# Minibinder variants against a Streptomyces DUF4279 domain-containing protein

The target is a DUF4279 domain-containing protein from Streptomyces.

Target sequence: MNSPEYWTDVYTSLAITNADMDIDFVNDSLGLSGVPSDAPGPFVTTGPGWWAFTFDEQLAQDLDGQIAALVSQVAPRLDGVQRLREAGYAIQVAIAGTVESRAALYMTPEAASLLATLGLPVSFTTLTALGRPQEDPMAWLDD

Starting binder: SWEEAMKRIVRESRSPEEAARELLKLVQSITLEEFNEMLILLKASPFPRVKRVHREVMRMLRSQ

Predicted complex (target, then binder):
């Protein structure tokens, strides 16, 4: 069955930012540094001033599934989230996906209720291939 | 740009594993939004070589 107006390639992350990011403090506060590496599951990635705990399509194919999985991991750790917020870290749930045409993002009432239990801002960002200039698709692979 | 660097890494690396390692180094110089975009561009590619690179990046991310 074709569903022609949905976002694709959805990622749902707990996203943390700070100009003076202390990765060890974030990992210690949340206890996510020990996420098993040999199981399918969410992943932690870090970069300049940011830390993200991300759920992707391999874990859950739709937004509702990603939200449920994220909340199940973050809700037991809300004391750590509060510790980080008190230390000046900005924390949000970030939802990003690809939009190839006009498309809706659908969320069940159950997923919305789960998100509300975290008490965090939620952001929605489109990552659209159609908003980019036309590229030579062979530039990647010209040996 | 980060996108040009990504494409060069994928094109010039000897293996998907080498490309993935180099891409994870590139992550240390880009924003979260650029990182998400990189993952999407790799995943959406129809080319088998790029699909193998995406699989290796995800494997390495999950092994952390």
């Amino acid at each position: 069955m074709n569903s022609p107006e949905y976002w694709t390639d959805v990622y749902t992350s707990l996203a943390i930012t700070n100009a003076d990011m202390d990765i060890d403090f974030v990992n210690d506060s949340l206890g996510l540094s020990g996420v098993p590496s040999d199981a399918p599951g969410p992943f932690v990635t870090t970069g300049p001033g940011w830390w993200a705990f991300t759920f992707d399509e391999q874990l859950a194919q739709d937004l509702d599934g990603q939200i449920a999985a994220l909340v199940s991991q973050v809700a037991p750790r809300l004391d750590g989230v509060q510790r980080l917020r008190e230390a000046g870290y900005a924390i949000q749930v970030a939802i990003a996906g690809t939009v190839e045409s006009r498309a809706a993002l659908y969320m069940t009432p159950e997923a919305a209720s789960l998100l509300a239990t975290l008490g965090l801002p939620v952001s929605f960002t489109t990552l659209t291939a159609l908003g980019r200039p036309q590229e030579d698709p062979m530039a990647w692979l010209d040996d | 740009s980060w996108e040009e660097a990504m494409k060069r890494i994928v094109r010039e690396s000897r293996s998907p594993e080498e490309a993935a390692r180099e891409l994870l180094k590139l992550v240390q110089s880009i924003t979260l939004e650029e990182f998400n975009e990189m993952l999407i561009l790799l995943k959406a590619s129809p080319f088998p070589r790029v699909k193998r690179v995406h699989r290796e990046v995800m494997r390495m991310l999950r092994s952390q």

Nothing here is measured in the lab: all structures and all effects on binding are a model's predictions.

## 1. Positions 32 and 42

The binder takes isoleucine in place of Leu32, which rests on the target's Trp50 and Ala52, and tryptophan in place of Leu42, which grazes target Trp140. This variant underperforms the starting design in silico, so the start remains the running best. Ile32 keeps target Trp50 but trades Ala52 for Ala15, while Trp42 finds no lasting partner. Altered branching or unused bulk could be responsible.

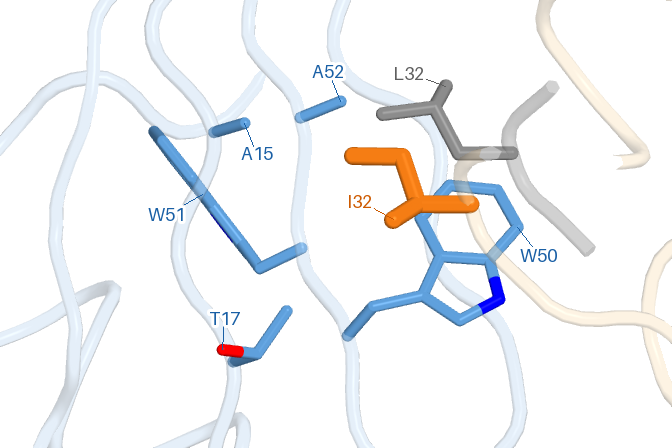
Isoleucine (orange) in place of binder Leu32 (gray), with target residues including Ala15, Trp50 and Ala52 in blue. Only one of the repeated predictions is pictured each time, with dashes for its possible hydrogen bonds; the text counts only contacts that most of the models share.

## 2. Positions 27 and 42

This variant has alanine in place of Val27, which lies against target Trp50, and phenylalanine in place of Leu42, at the edge of target Trp140. It underperforms the running best in silico. Phe42 reaches target Met138, but Ala27 only skims target Trp50, and binder Val50 leaves target Trp140. The lost packing may outweigh the gains.

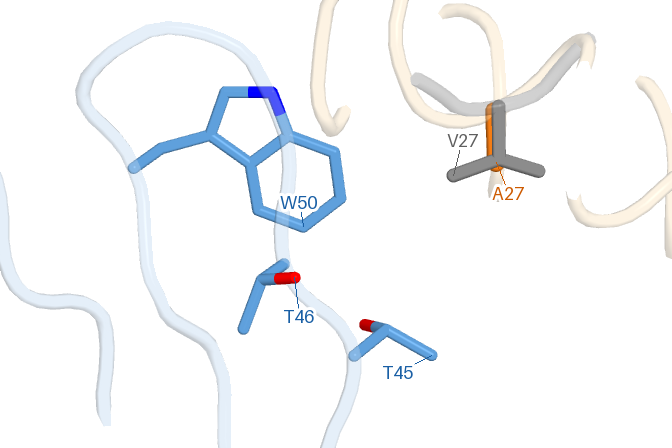
Alanine in place of binder Val27, near target Thr45, Thr46 and Trp50.

## 3. Positions 28 and 40

Phenylalanine goes in place of Gln28, which hydrogen-bonds to the target's Thr46 backbone, and lysine in place of Ile40, which contacts target Tyr11 and Leu127. In silico, the pair underperforms. Phe28 cannot make the hydrogen bond, and Lys40 lies along target Thr98, Leu127 and Thr128, away from Tyr11. Either the missing bond or a charge at a largely nonpolar site is a plausible cause.

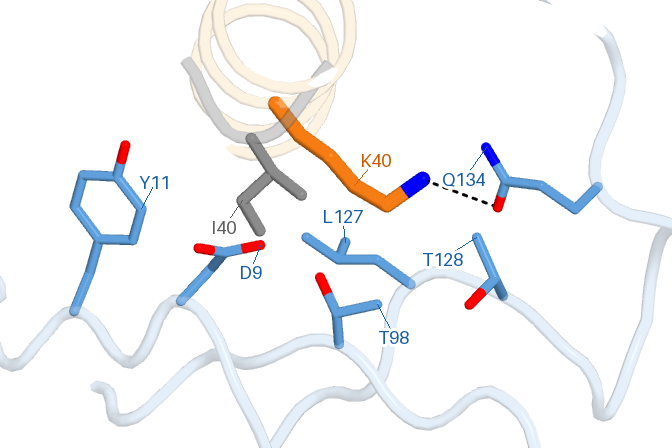
Lysine in place of binder Ile40, with target Tyr11, Thr98, Leu127 and Thr128.

## 4. Positions 47 and 50

The binder mutations are tyrosine in place of Phe47, a loop residue touching target Met138, and isoleucine in place of Val50, which meets target Trp140 from helix 4. The variant roughly matches the running best in silico and is not kept. Both contacts survive, and Ile50 adds target Leu141. These conservative changes probably preserve the same hydrophobic fit.

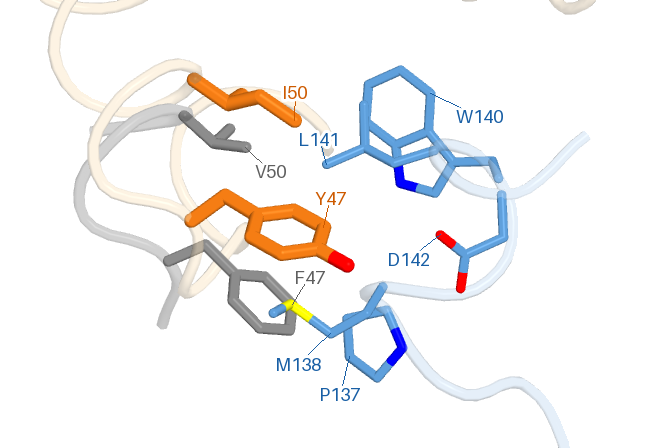
Tyrosine in place of binder Phe47 and isoleucine in place of Val50, with target Met138, Trp140 and Leu141.

## 5. Positions 32 and 47

Here methionine stands in place of Leu32, a neighbor of target Trp50 and Ala52, and histidine in place of Phe47, a neighbor of target Met138. The computed result is about level, leaving the running best unchanged. Met32 retains both partners and adds target Ala15, suggesting that a flexible nonpolar chain fits. His47 touches target Leu141 and hydrogen-bonds to Asp142.

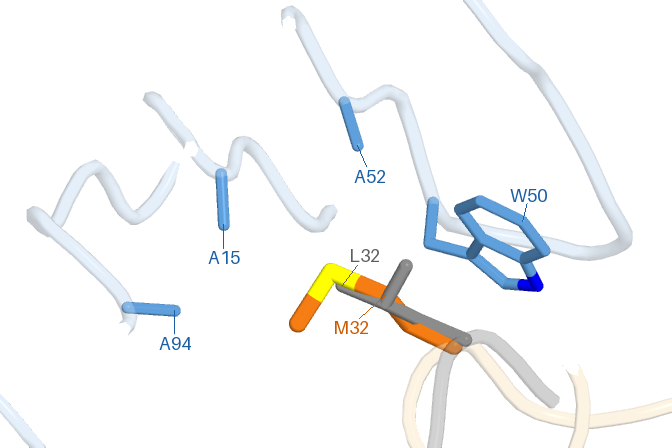
Methionine in place of binder Leu32, beside target Ala15, Trp50 and Ala52.

## 6. Positions 3 and 35

The variant carries arginine in place of Glu3, which has no stable target contact, and histidine in place of Phe35, which sits against target Phe43, Thr45 and Trp50. It underperforms in silico. Arg3 stays unengaged, while His35 hydrogen-bonds to target Thr45 and keeps Trp50 but loses Phe43. A smaller, more polar ring probably suits this aromatic patch less well, though its effect is not isolated.

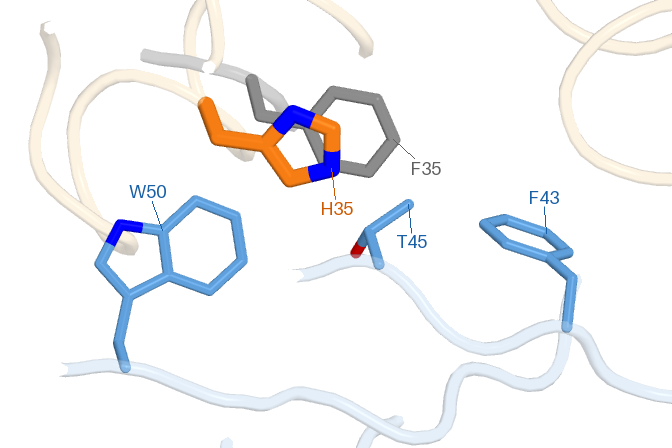
Histidine in place of binder Phe35, among target Phe43, Thr45 and Trp50.

## 7. Positions 31 and 58

Tryptophan comes in place of Thr31, a loop residue brushing target Trp50, and glutamate in place of Met58, which leans on target Phe43. The combination underperforms the running best in silico. Trp31 remains peripheral. Glu58 gives up target Phe43 for hydrogen bonds to Tyr11 and Gln58, but sits close to target Asp56, where charge repulsion may outweigh those bonds.

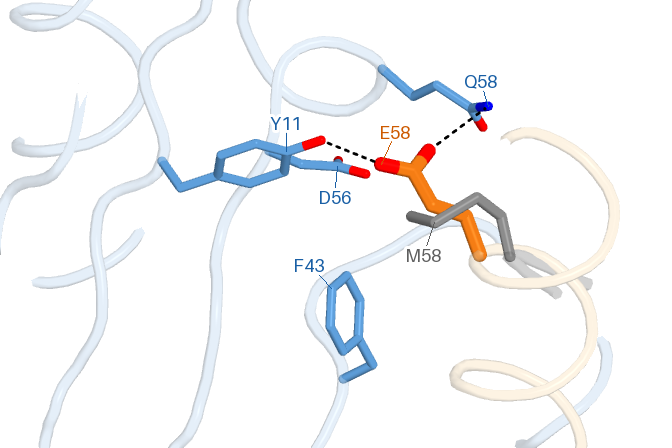
Glutamate in place of binder Met58, with target Tyr11, Phe43, Asp56 and Gln58.

## 8. Positions 7 and 39

This variant puts phenylalanine in place of Lys7, which lies along target Trp140, and methionine in place of Leu39, which contacts target Tyr11. It about ties in silico, and neither mutation is retained. Both contacts persist and Phe7 adds target Pro137, but binder Val50 loses target Trp140, so gains and losses may cancel.

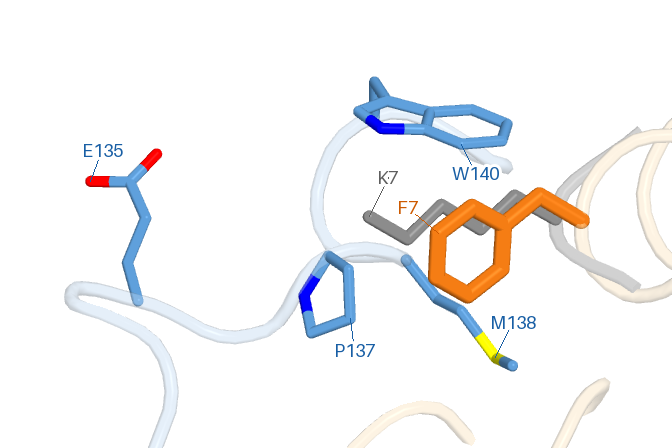
Phenylalanine in place of binder Lys7, near target Pro137 and Trp140.

## 9. Positions 30 and 40

The binder receives leucine in place of Ile30, whose backbone hydrogen-bonds to target Trp50, and valine in place of Ile40, which touches target Tyr11 and Leu127. The variant outperforms the running best in silico, and both mutations carry forward.

Leu30 keeps the backbone bond, and Val40 meets target Asp9 and Tyr11. Binder Glu37 now reaches target Leu127, while binder Phe47 moves from target Met138 to Pro137 and Trp140. The smaller valine may help helix 3 settle, but neither mutation can be credited alone.

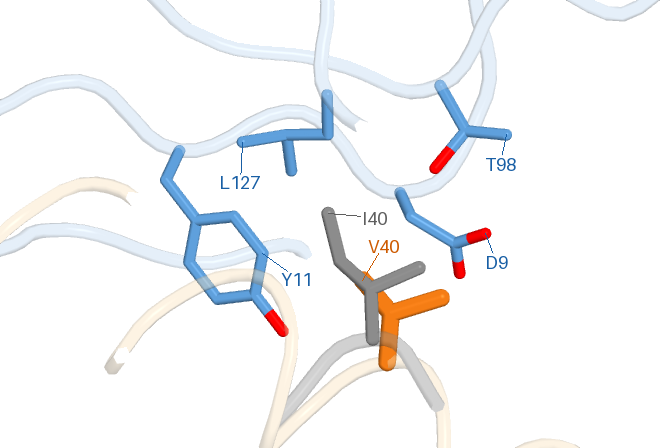
Valine in place of binder Ile40, with target Asp9, Tyr11 and Leu127.

## 10. Positions 37 and 47

Arginine goes in place of Glu37, which touches target Leu127 and hydrogen-bonds to the Thr128 backbone, and lysine in place of Phe47, which rests on target Pro137 and Trp140. Performance in silico is about the same, so the running best stands. Arg37 bonds to the target's Leu127 backbone. Lys47 runs along target Met138, Ala139 and Leu141, bonding to the Leu141 backbone; its long chain may substitute for the ring.

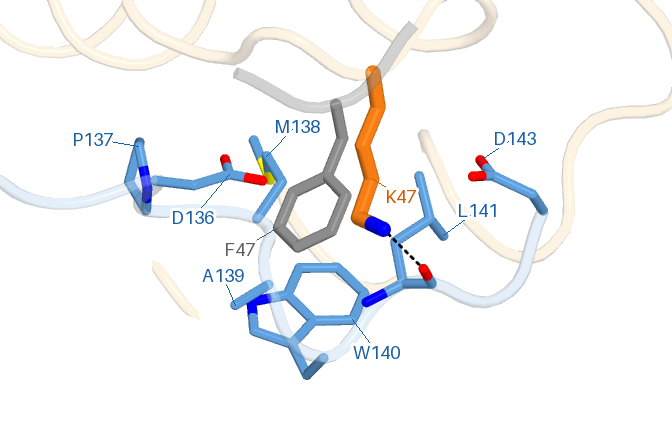
Lysine in place of binder Phe47, beside target Met138, Ala139 and Leu141.

## 11. Positions 42 and 47

The mutations are tryptophan in place of Leu42, which scarcely reaches target Trp140, and isoleucine in place of Phe47, which contacts target Pro137 and Trp140. In silico, this variant underperforms by a wide margin. Neither new side chain holds a target contact, and binder Val10 and Val50 both lose target Trp140. Looser packing against the target's C-terminal segment is a likely contributor.

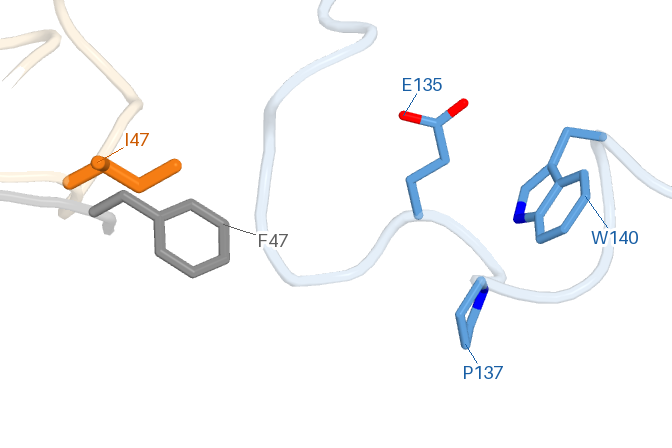
Isoleucine in place of binder Phe47, with target Glu135, Pro137 and Trp140.

## 12. Positions 27 and 32

This variant has phenylalanine in place of Val27 and arginine in place of Leu32. Both original residues touch target Trp50, and Leu32 also meets target Ala52. The pair heavily underperforms in silico. Phe27 has no lasting partner, Arg32 lies against target Ala15 and Trp50, and binder Gln28 loses its bond to target Thr46. A charge on this nonpolar patch, the added bulk at 27, or both may explain the drop.

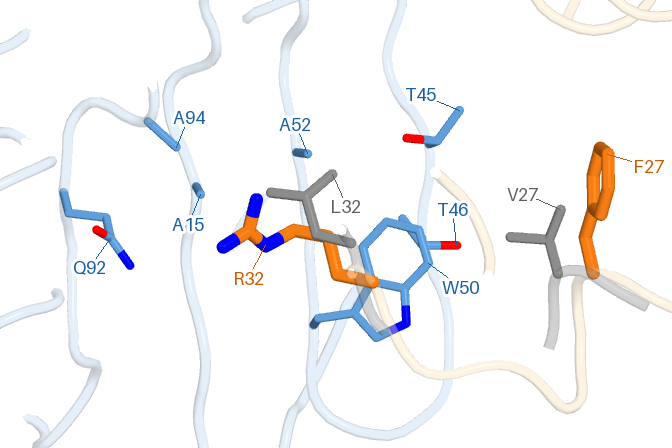
Arginine in place of binder Leu32 and phenylalanine in place of Val27, with target Ala15, Thr46, Trp50 and Ala52.

## 13. Positions 30 and 32

Isoleucine returns in place of Leu30, whose backbone bonds to target Trp50, along with methionine in place of Leu32, which contacts target Trp50 and Ala52. The variant is on a par with the running best in silico and is set aside. The backbone bond holds, and Met32 again adds target Ala15. Both positions seem to tolerate these similar hydrophobic residues.

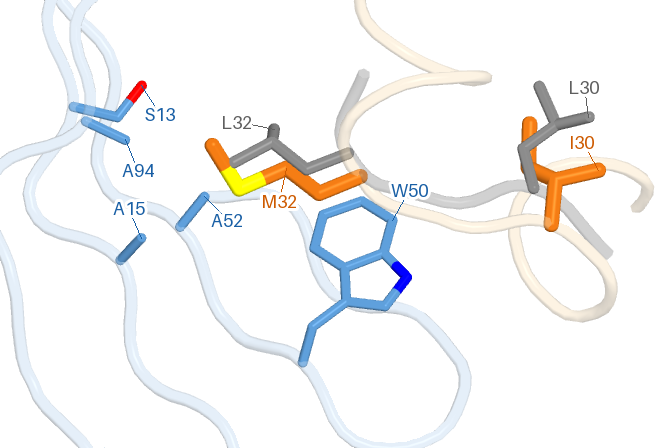
Methionine in place of binder Leu32 and isoleucine in place of Leu30, near target Ala15, Trp50 and Ala52.

## 14. Positions 27 and 29

Binder helix 2 takes glutamate in place of Val27, which rests on target Trp50, and phenylalanine in place of Ser29, which grazes target Pro48. The outcome in silico is essentially unchanged, and neither is kept. Both new residues make only glancing contact. The binder repositions, bringing its Asn36 and Val40 onto target Ala96 but losing the bond from its Gln28 to target Thr46, possibly an even trade.

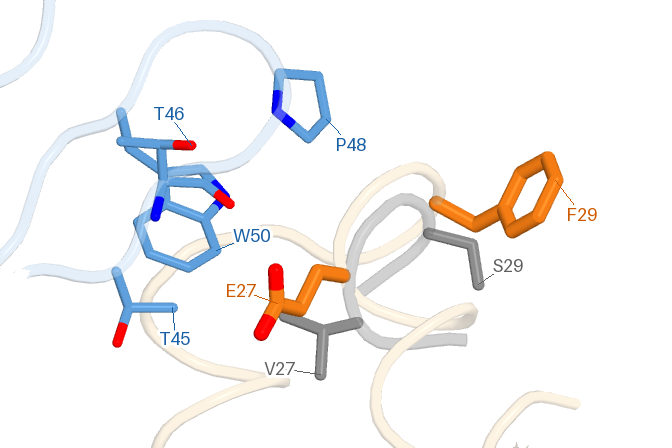
Glutamate in place of binder Val27 and phenylalanine in place of Ser29, with target Thr46, Pro48 and Trp50.

## 15. Positions 27 and 64

Alanine appears in place of Val27, which contacts target Trp50, and phenylalanine in place of the terminal Gln64, which skims target Val35 and Val44. This variant underperforms in silico. Phe64 stays marginal, Ala27 falls short of target Trp50, and binder Gln28 loses its bond to target Thr46. Together with variant 2, this suggests alanine is too small here, although both variants carry another mutation.

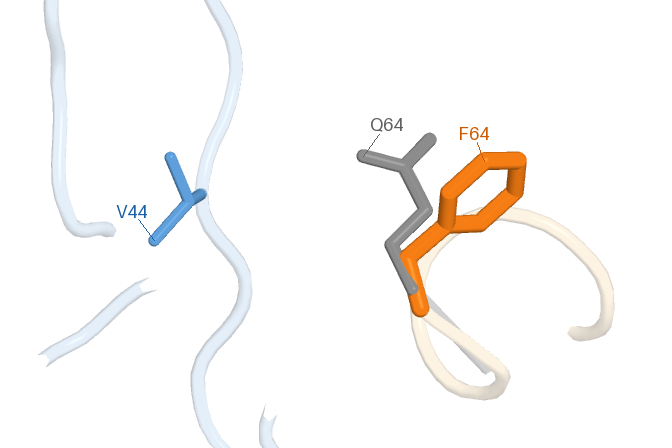
Phenylalanine in place of binder Gln64, near target Val44.

## 16. Positions 31 and 39

The variant places leucine in place of Thr31, at the fringe of target Trp50, and tryptophan in place of Leu39, which sits against target Tyr11. It underperforms the running best sharply in silico. Leu31 stays at the fringe, while Trp39 meets target Phe43 instead of Tyr11, and binder Phe35 loses that same Phe43. Since methionine appears tolerated at 39, the bulky indole may crowd the interface.

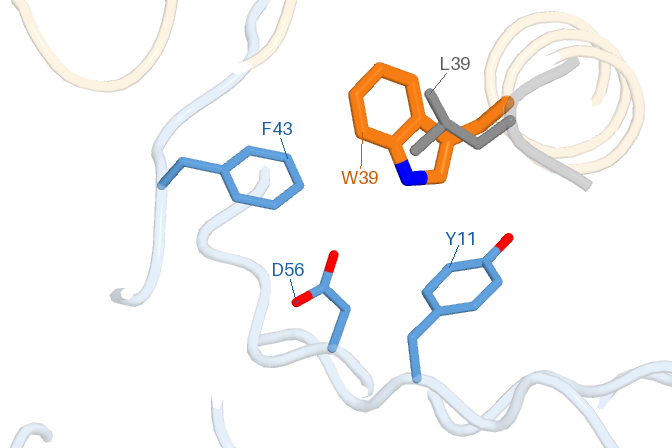
Tryptophan in place of binder Leu39, with target Tyr11, Phe43 and Asp56.

## 17. Positions 31 and 37

Serine goes in place of Thr31, which brushes target Trp50, and threonine in place of Glu37, which touches target Leu127 and bonds to the Thr128 backbone. In silico, the variant outperforms the running best by a wide margin, and both mutations are kept.

Ser31 still only brushes target Trp50, and Thr37 keeps target Leu127 without the hydrogen bond. The binder reseats, with Leu32 reaching target Ala15 and Val40 reaching target Ala96 and Gly97. Shorter side chains may let helix 3 lie closer to the target's strands. However, variant 14 gains similar contacts without benefit, so contacts do not fully explain the result.

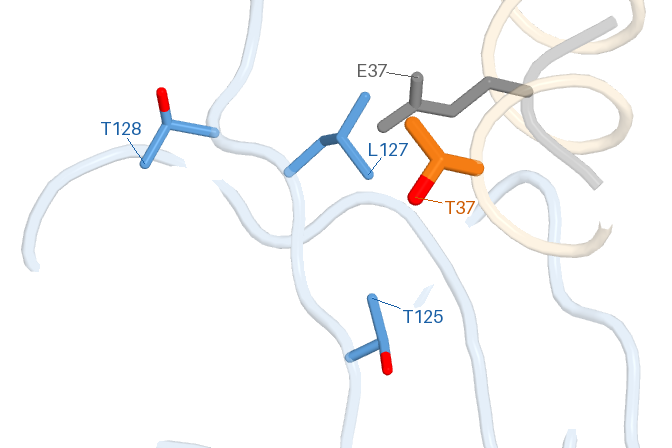
Threonine in place of binder Glu37, beside target Thr125, Leu127 and Thr128.

## The final design

Variant 17 is the overall best, carrying Leu30, Ser31, Thr37 and Val40. It far outperforms the starting design in silico, and its interface is predicted with confidence.

Final binder: SWEEAMKRIVRESRSPEEAARELLKLVQSLSLEEFNTMLVLLKASPFPRVKRVHREVMRMLRSQ

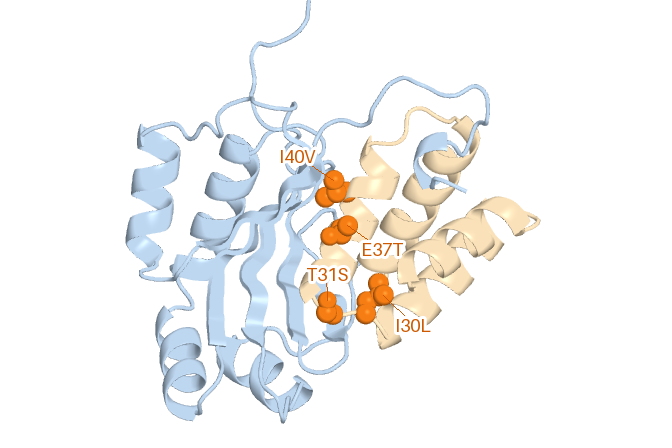
The final complex, with the target in pale blue, the binder in pale orange and side chains that differ from the start as orange spheres.

## What this target wants from a binder

The predictions favor a mostly nonpolar helix 3 laid against the target's strands. Around target Trp50, they favor leucine or methionine at binder position 32, phenylalanine at 35 and a backbone hydrogen bond from 30, supported by Val27 and Gln28. Toward target Tyr11, Ala96 and Leu127, they favor leucine or methionine at 39 and compact residues such as Thr37 and Val40. The best design also has a small serine at loop position 31.

Binder Met58 and Leu61 cover target Phe43. Positive charges complement the nearby acidic patch, with binder Lys43 pairing with target Glu57, and binder Arg62 with target Asp56 and Glu57. Binder Met6, Phe47 and Val50 meet the target's C-terminal segment, where position 47 also appears to accept tyrosine, histidine or lysine.

The predictions disfavor variants with aromatic bulk at binder positions 27, 28 or 42, tryptophan at 31 or 39, alanine at 27, histidine at 35, isoleucine at 47, positive charge at 32 or 40, or negative charge at 58. Because the mutations come in pairs, each of these single-position preferences is an inference.